An arginine on a surface loop lends a positive charge to a largely nonpolar binding site on the target, an SDR family oxidoreductase from Actinomycetes. All structures and outcomes described here come from computation, and none has been measured.

Target sequence: MKIAVIGGTGLIGSRVVEILNARGHEAVPHSTSTGVDLLSGRGLPEALAGADVVVNLTKPRTFDDASPAFFRKTRSTQFFEFIGTVLSWTSDEHTVRLPATLMQPIAADEVARAVADVSGGAPLRGTLDIAGPEVLALDELGRITLAARGDHRTVVTDDSAGMYAAASGRALVAKDGAVIAGTTYREWLAR

Starting 63-residue minibinder: MTEKEKKKVIKEMLKEVEKKEKEEKKMIENLEKEAKKKGIPLYEPEPIKSHLKLARKYLKKLL

In silico complex, binder last:
Amino acid sequence: MKIAVIGGTGLIGSRVVEILNARGHEAVPHSTSTGVDLLSGRGLPEALAGADVVVNLTKPRTFDDASPAFFRKTRSTQFFEFIGTVLSWTSDEHTVRLPATLMQPIAADEVARAVADVSGGAPLRGTLDIAGPEVLALDELGRITLAARGDHRTVVTDDSAGMYAAASGRALVAKDGAVIAGTTYREWLAR
Amino acid sequence: MTEKEKKKVIKEMLKEVEKKEKEEKKMIENLEKEAKKKGIPLYEPEPIKSHLKLARKYLKKLL
Repeated sequence: MKIAVIGGTGLIGSRVVEILNARGHEAVPHSTSTGVDLLSGRGLPEALAGADVVVNLTKPRTFDDASPAFFRKTRSTQFFEFIGTVLSWTSDEHTVRLPATLMQPIAADEVARAVADVSGGAPLRGTLDIAGPEVLALDELGRITLAARGDHRTVVTDDSAGMYAAASGRALVAKDGAVIAGTTYREWLAR
Repeated sequence: MTEKEKKKVIKEMLKEVEKKEKEEKKMIENLEKEAKKKGIPLYEPEPIKSHLKLARKYLKKLL
């Protein structure tokens, strides 16, 4: 198939393009650097010309979509790759402040494989949820991350610190029926 | 910073989050329109919770 991958030069998109091409598809990456501007629509008709499927990886959406013929959904928990950025939002020279918010983080490459499977295969009916294997508190994830990096800063649990403090209960944990990926956070950090 | 200055910064940050939410909606609508026009299936992977919605909720709590 010819597959237009919008955001195909980013973290997820470059891996999706690689997997689809290795499987014998024609995956074509598009981004602002290739002349596609989603806000204005410039370059978009050209990017989608002759494509059998389009995949959008530039910005996630969270509203319900009732048109399964055009809107196939894959939903994932937070990426391992994003955790380091989250730590930087509420840190200083000596401390990292993090809430005890529960997360179920996942490796980006496992999400990319799920996206490649869905975009290169038969249409799914409904939503495919995918999540990592472990439910961990964000302050615990922070301590694991700092230890793996040899970072001597202290994690302080602060349930008011940063935007993930606004998530209640198990909002960032996958519901029953999600596909559970196999890579743990510690395994991923060791790679 | 004074408490008044902190609230002003938070309100500016909230305005930027709301602007980005509006821009993301327009970007998605433009892509959906073009895909529908061409009869092309569209896949849009998403997090189970929007980062912009979480940011907006957090910033409102700080006011």

The binder's first helix lies against target L38, L39, L44 and L48, with its E32 and E44 forming salt bridges to that arginine, R61. Binder residues 41–47 form a strand that pairs with the target's strands, and a second helix rests on target M163 and Y164. Mutations are always in the binder, and each design is compared with the parent sequence, the best found so far.

E32N+I40A+E44I removes both glutamates paired with target R61 and shortens an isoleucine touching target L48 and V54. The variant is predicted to keep roughly the parent's affinity. All three new residues make little contact, so the lost interactions appear dispensable here.

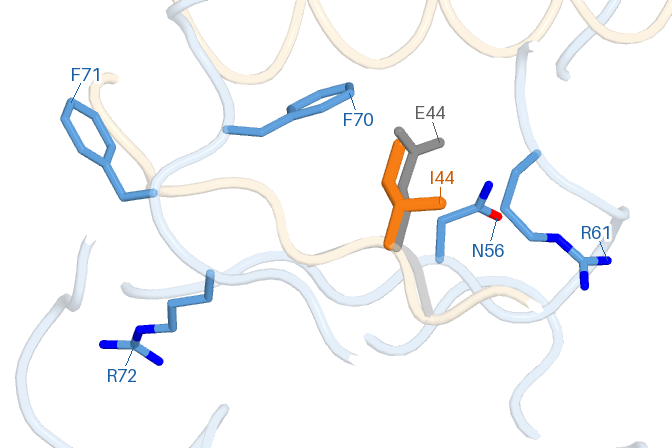
E44I near target N56, R61 and R72, with the old side chain gray, the new one orange and target residues blue. The close-ups each come from a single predicted structure, whose polar contacts are dashed; only those that persist from model to model count as bonds in the text.

I28G+E34M+H51V alters helical residues that meet target R61, L48 and Y164, respectively. Predicted binding is about flat. The methionine keeps the glutamate's neighbors, while the valine touches only target M163, suggesting that the histidine's hydrogen bond to Y164 is not essential.

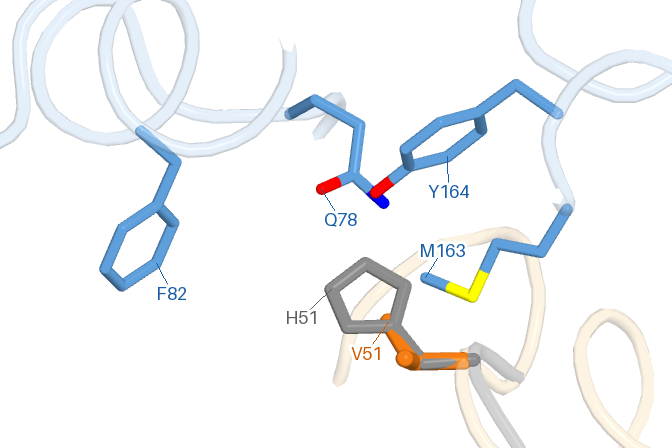
H51V near target F82, M163 and Y164.

E23P+A35K+K36R changes first-helix residues beside target L39, V54 and F70, respectively. The binder is expected to underperform the parent, although the model cannot place it reliably. Proline may disturb the helix, or lysine may crowd the alanine's space, but no contacts are available to test either idea.

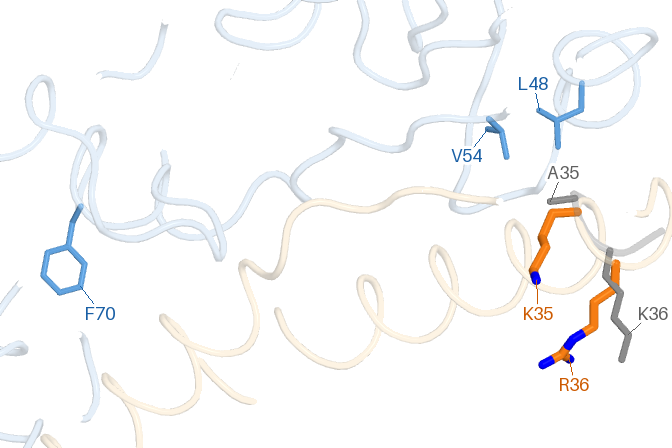
A35K and K36R near target L48, V54 and F70.

Y43I+E46V+K49M replaces a strand tyrosine against target V55, R72 and V118, a strand glutamate against target R75, and a loop lysine against target L172. Its hold on the target is predicted to tighten, and it becomes the parent sequence. Backbone pairing persists without the tyrosine's side-chain hydrogen bonds, and binder I48 gains target R75 and T77. The β-branched isoleucine and valine may stabilize the strand, though no mutation is isolated.

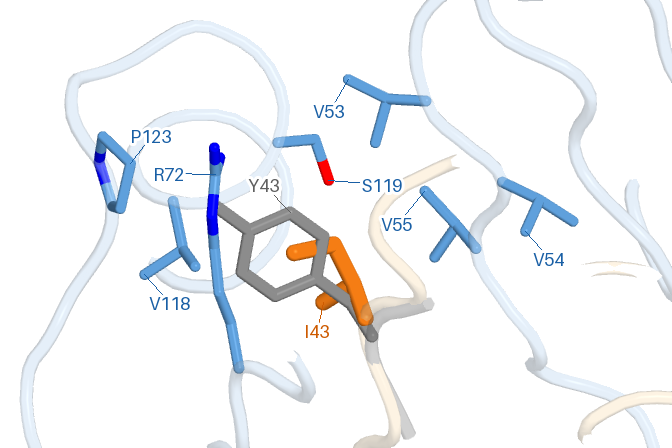
Y43I among target V53, V55, R72 and V118.

E34M+L42D+E44L repeats the helical methionine and changes strand residues touching target V54 and F71 (position 42) and N56 (position 44). Modelled binding moves downward. The new leucine cannot hydrogen-bond to N56 through its side chain, and the aspartate only grazes its nonpolar surroundings. Since E34M and a nonpolar residue 44 were tolerated earlier, L42D is the likeliest cause.

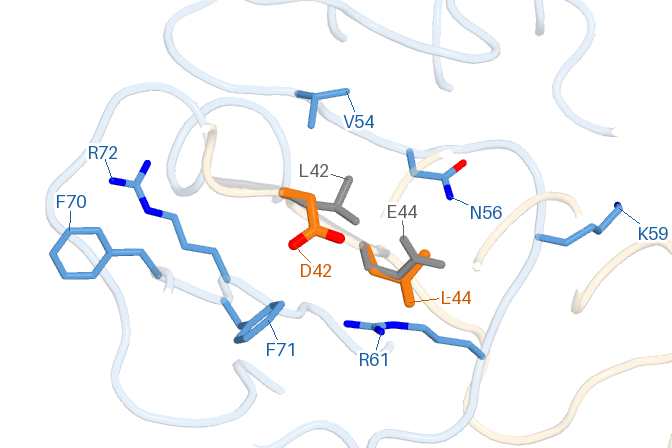
E44L and L42D near target V54, N56, R61 and F71.

A35G+K53Q+L54Y changes an alanine near target L48, a lysine without a steady partner, and a second-helix leucine lying on target M163, Y164, A166 and A167. The variant is computed to bind less strongly. The glutamine reaches target T62, and the tyrosine trades the alanines for target Q78 and L172. The ring may fit poorly, or glycine may weaken the first helix.

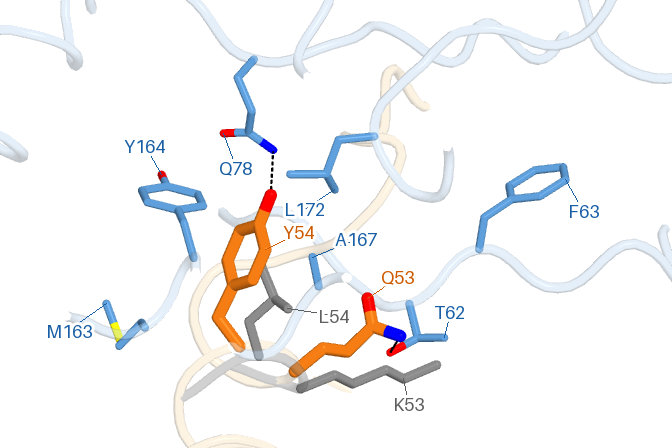
L54Y and K53Q near target T62, Q78, Y164 and L172.

L42Q+V46R+H51F replaces residues touching target F71, R75 and Y164, respectively. It is predicted to lose affinity. The phenylalanine reaches target W89, but the glutamine loses F71 and its backbone bond to target R72, and the arginine loses its backbone bond to target T74. Frayed strand pairing is a plausible explanation.

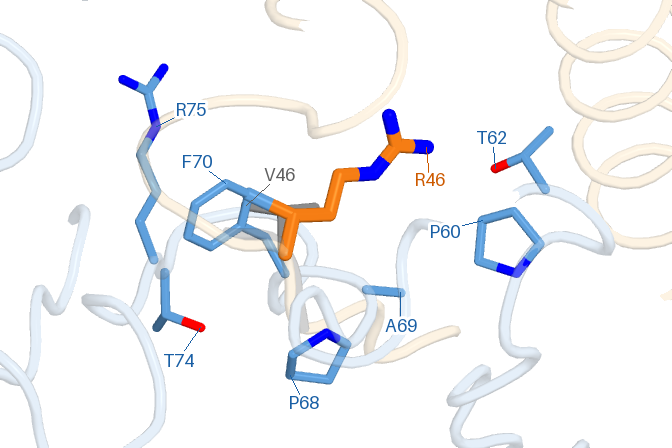
V46R near target P60, T74 and R75.

E23Y+I40F+P45H puts aromatic rings at positions touching target L39, L48 and V115, respectively. Computed binding is about level with the parent. Unlike proline, histidine has a backbone NH, and it pairs with target N56 while also bonding to T74 and S76. Losses elsewhere, including the phenylalanine's contacts with target A51 and V53, may offset this.

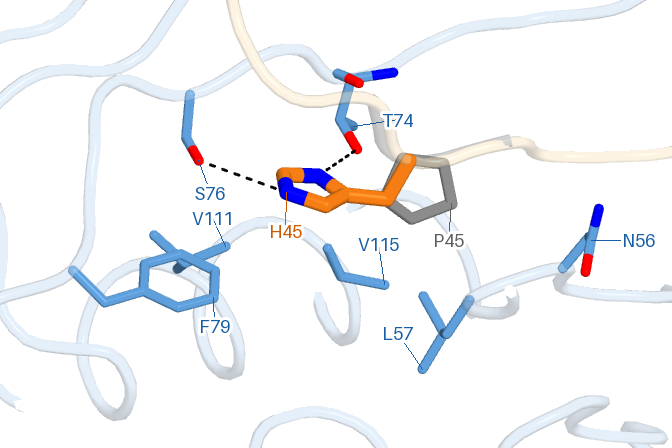
P45H near target N56, T74, S76 and V111.

P41R+L42R+Y58W alters two strand residues at target V54 and a second-helix tyrosine on target G162 and M163. The binder is expected to match the parent. R41 adds backbone pairing with target D52 and bonds to the backbone of target V118, S119 and G121, perhaps compensating for R42 losing target F71 and R72. The tryptophan keeps the tyrosine's partners.

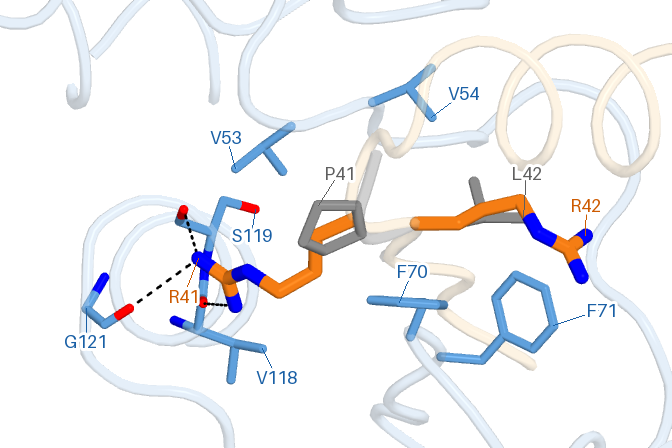
P41R and L42R near target V54, F71, V118 and G121.

K26M+K36W+V46N replaces residues against target L39, F70 and R75, respectively. The modelled hold loosens. The tryptophan adds target P68, while the asparagine stays paired but turns toward target R61 and F63. Both it and binder I48 leave R75, which may matter, although the contacts give no clear cause.

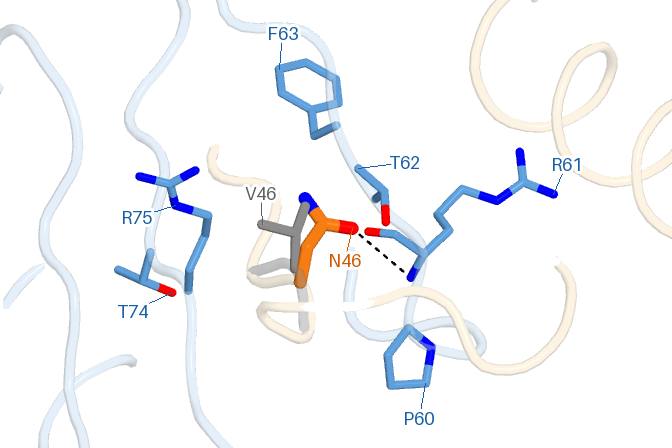
V46N near target R61, F63 and R75.

P47A+L54I+K57R changes a strand proline on target P60 and R61, along with second-helix residues that both touch target A166. Per the model, binding moves neither up nor down appreciably. The alanine gains a backbone bond to R61, possibly balancing the reduced contact of the other two with A166.

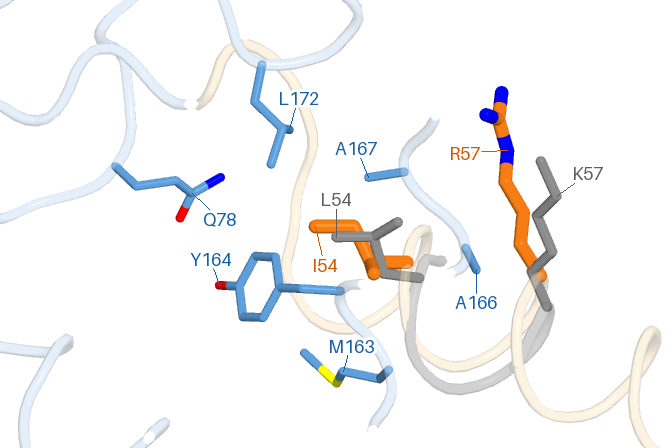
L54I and K57R near target M163, Y164 and A166.

E24N+I28G+P45Y replaces a glutamate salt-bridged to target K59, an isoleucine grazing target N56, and the strand proline on target L57 and V115. The variant is predicted to bind more strongly and becomes the parent sequence. The asparagine bonds to the backbone of target P60. The tyrosine pairs with N56, bonds to target S76 and reaches target I12, F79 and V111. Histidine also paired here without a net gain, so the larger ring's nonpolar contacts may contribute, as may the accompanying mutations.

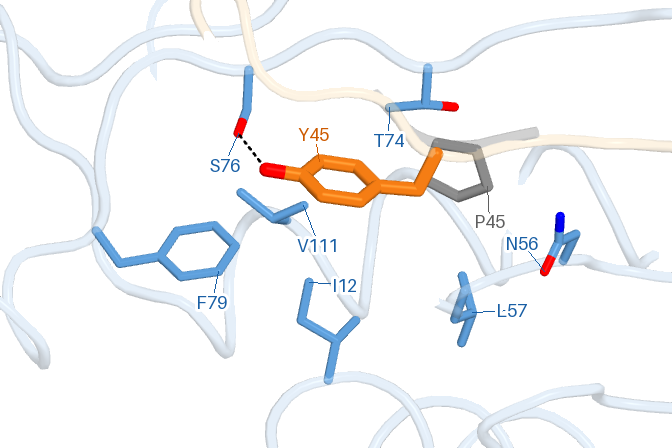
P45Y among target I12, S76, F79 and V111.

G28S+E34R+V46A changes residues near target R61, L48 and R75, respectively. It is expected to retain about the parent's affinity. The serine touches R61, the arginine loses L48, and the alanine exchanges R75 for target F63 while staying paired. Position 46 thus seems not to require contact with R75.

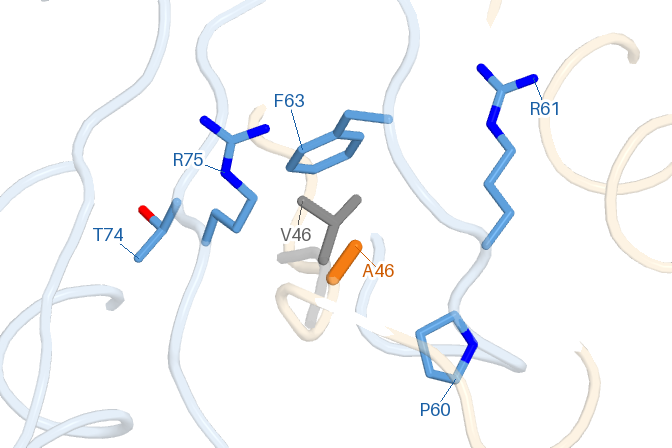
V46A near target F63, T74 and R75.

E32R+P47L+L54F alters the partner of target R61, the proline on target P60 and the leucine on target M163 and Y164. Predicted binding is down. The new leucine adds target Q78 and the phenylalanine adds target L172, but the arginine faces a like charge in R61. Repulsion or an ill-fitting ring could be responsible.

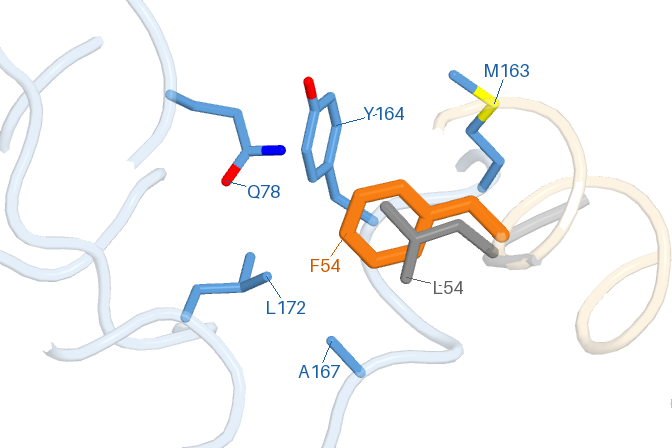
L54F near target M163, Y164, A167 and L172.

K36E+L42K+L54F changes a lysine grazing target F70, the leucine on target V54 and F71, and the same second-helix leucine. The binder is computed to fall short of the parent. The glutamate finds no partner, and the new lysine loses F71 and its backbone pairing while approaching target R61. The phenylalanine again reaches target L172, so its added contact has accompanied a predicted loss both times.

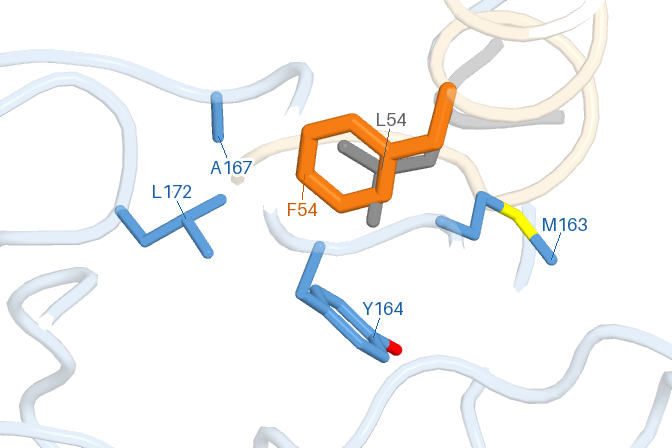
L54F beside target M163, Y164, A167 and L172.

E18L+P41K+Y58W replaces a helical glutamate with no steady contact, the proline paired with target V54, and the tyrosine on target G162 and M163. The hold is predicted to tighten, making this the parent sequence. The leucine remains unengaged and the tryptophan keeps the same neighbors, while the lysine touches target V53 and pairs with D52. Arginine extended the pairing similarly, and its benefit may have been masked by L42R.

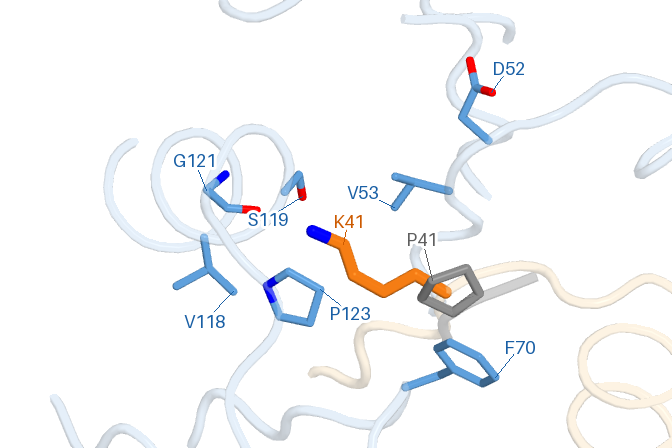
P41K near target D52, V53 and P123.

I40W+E44W+L54Y enlarges residues against target L48 and V54 (position 40), N56 and R61 (44), and M163 and Y164 (54). Modelled binding moves sharply downward. W40 abandons its nonpolar patch, W44 loses the salt bridge, and Y54 loses Y164. Because smaller replacements were tolerated at each position, excess bulk is a reasonable inference.

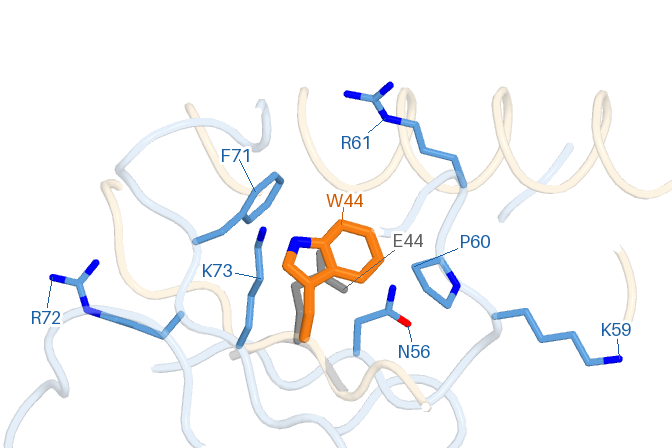
E44W near target N56, R61, F71 and K73.

The best design overall carries E18L+E24N+I28G+P41K+Y43I+P45Y+E46V+K49M+Y58W. It is predicted to bind far better than the starting design, with a confidently modelled interface.

Final sequence: MTEKEKKKVIKEMLKEVLKKEKENKKMGENLEKEAKKKGIKLIEYVPIMSHLKLARKWLKKLL

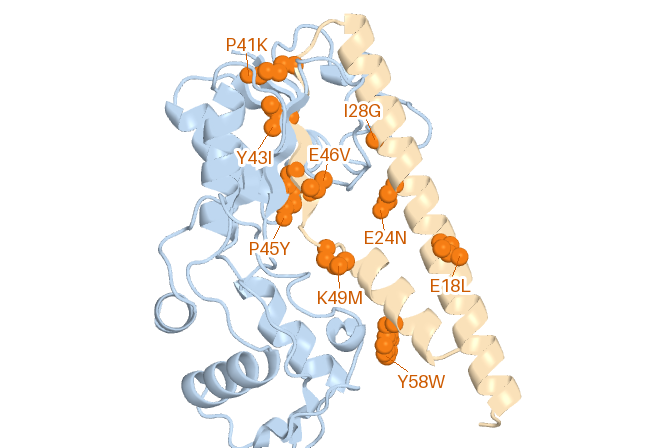
The final complex, with the target pale blue, the binder pale orange and side chains that differ from the start as orange spheres.

The predictions favor a binder whose residues 41–46 pair continuously with target D52–N56 and R72–S76, with no proline at 41 or 45. Along this strand they favor lysine at 41, leucine at 42 against target V54 and F71, isoleucine at 43, tyrosine at 45 toward target F79 and V111, and a small nonpolar residue at 46. On either side, aliphatic residues at binder positions 27, 31, 40, 48, 49 and 54 cover nonpolar target surfaces, while the salt bridges to target R61 appear optional. The changes to avoid are polar or charged residues at 42 and 46, aromatic rings at 54, tryptophan at 40 or 44, and positive charge beside target R61. Because every design combines mutations, each of these preferences remains an inference.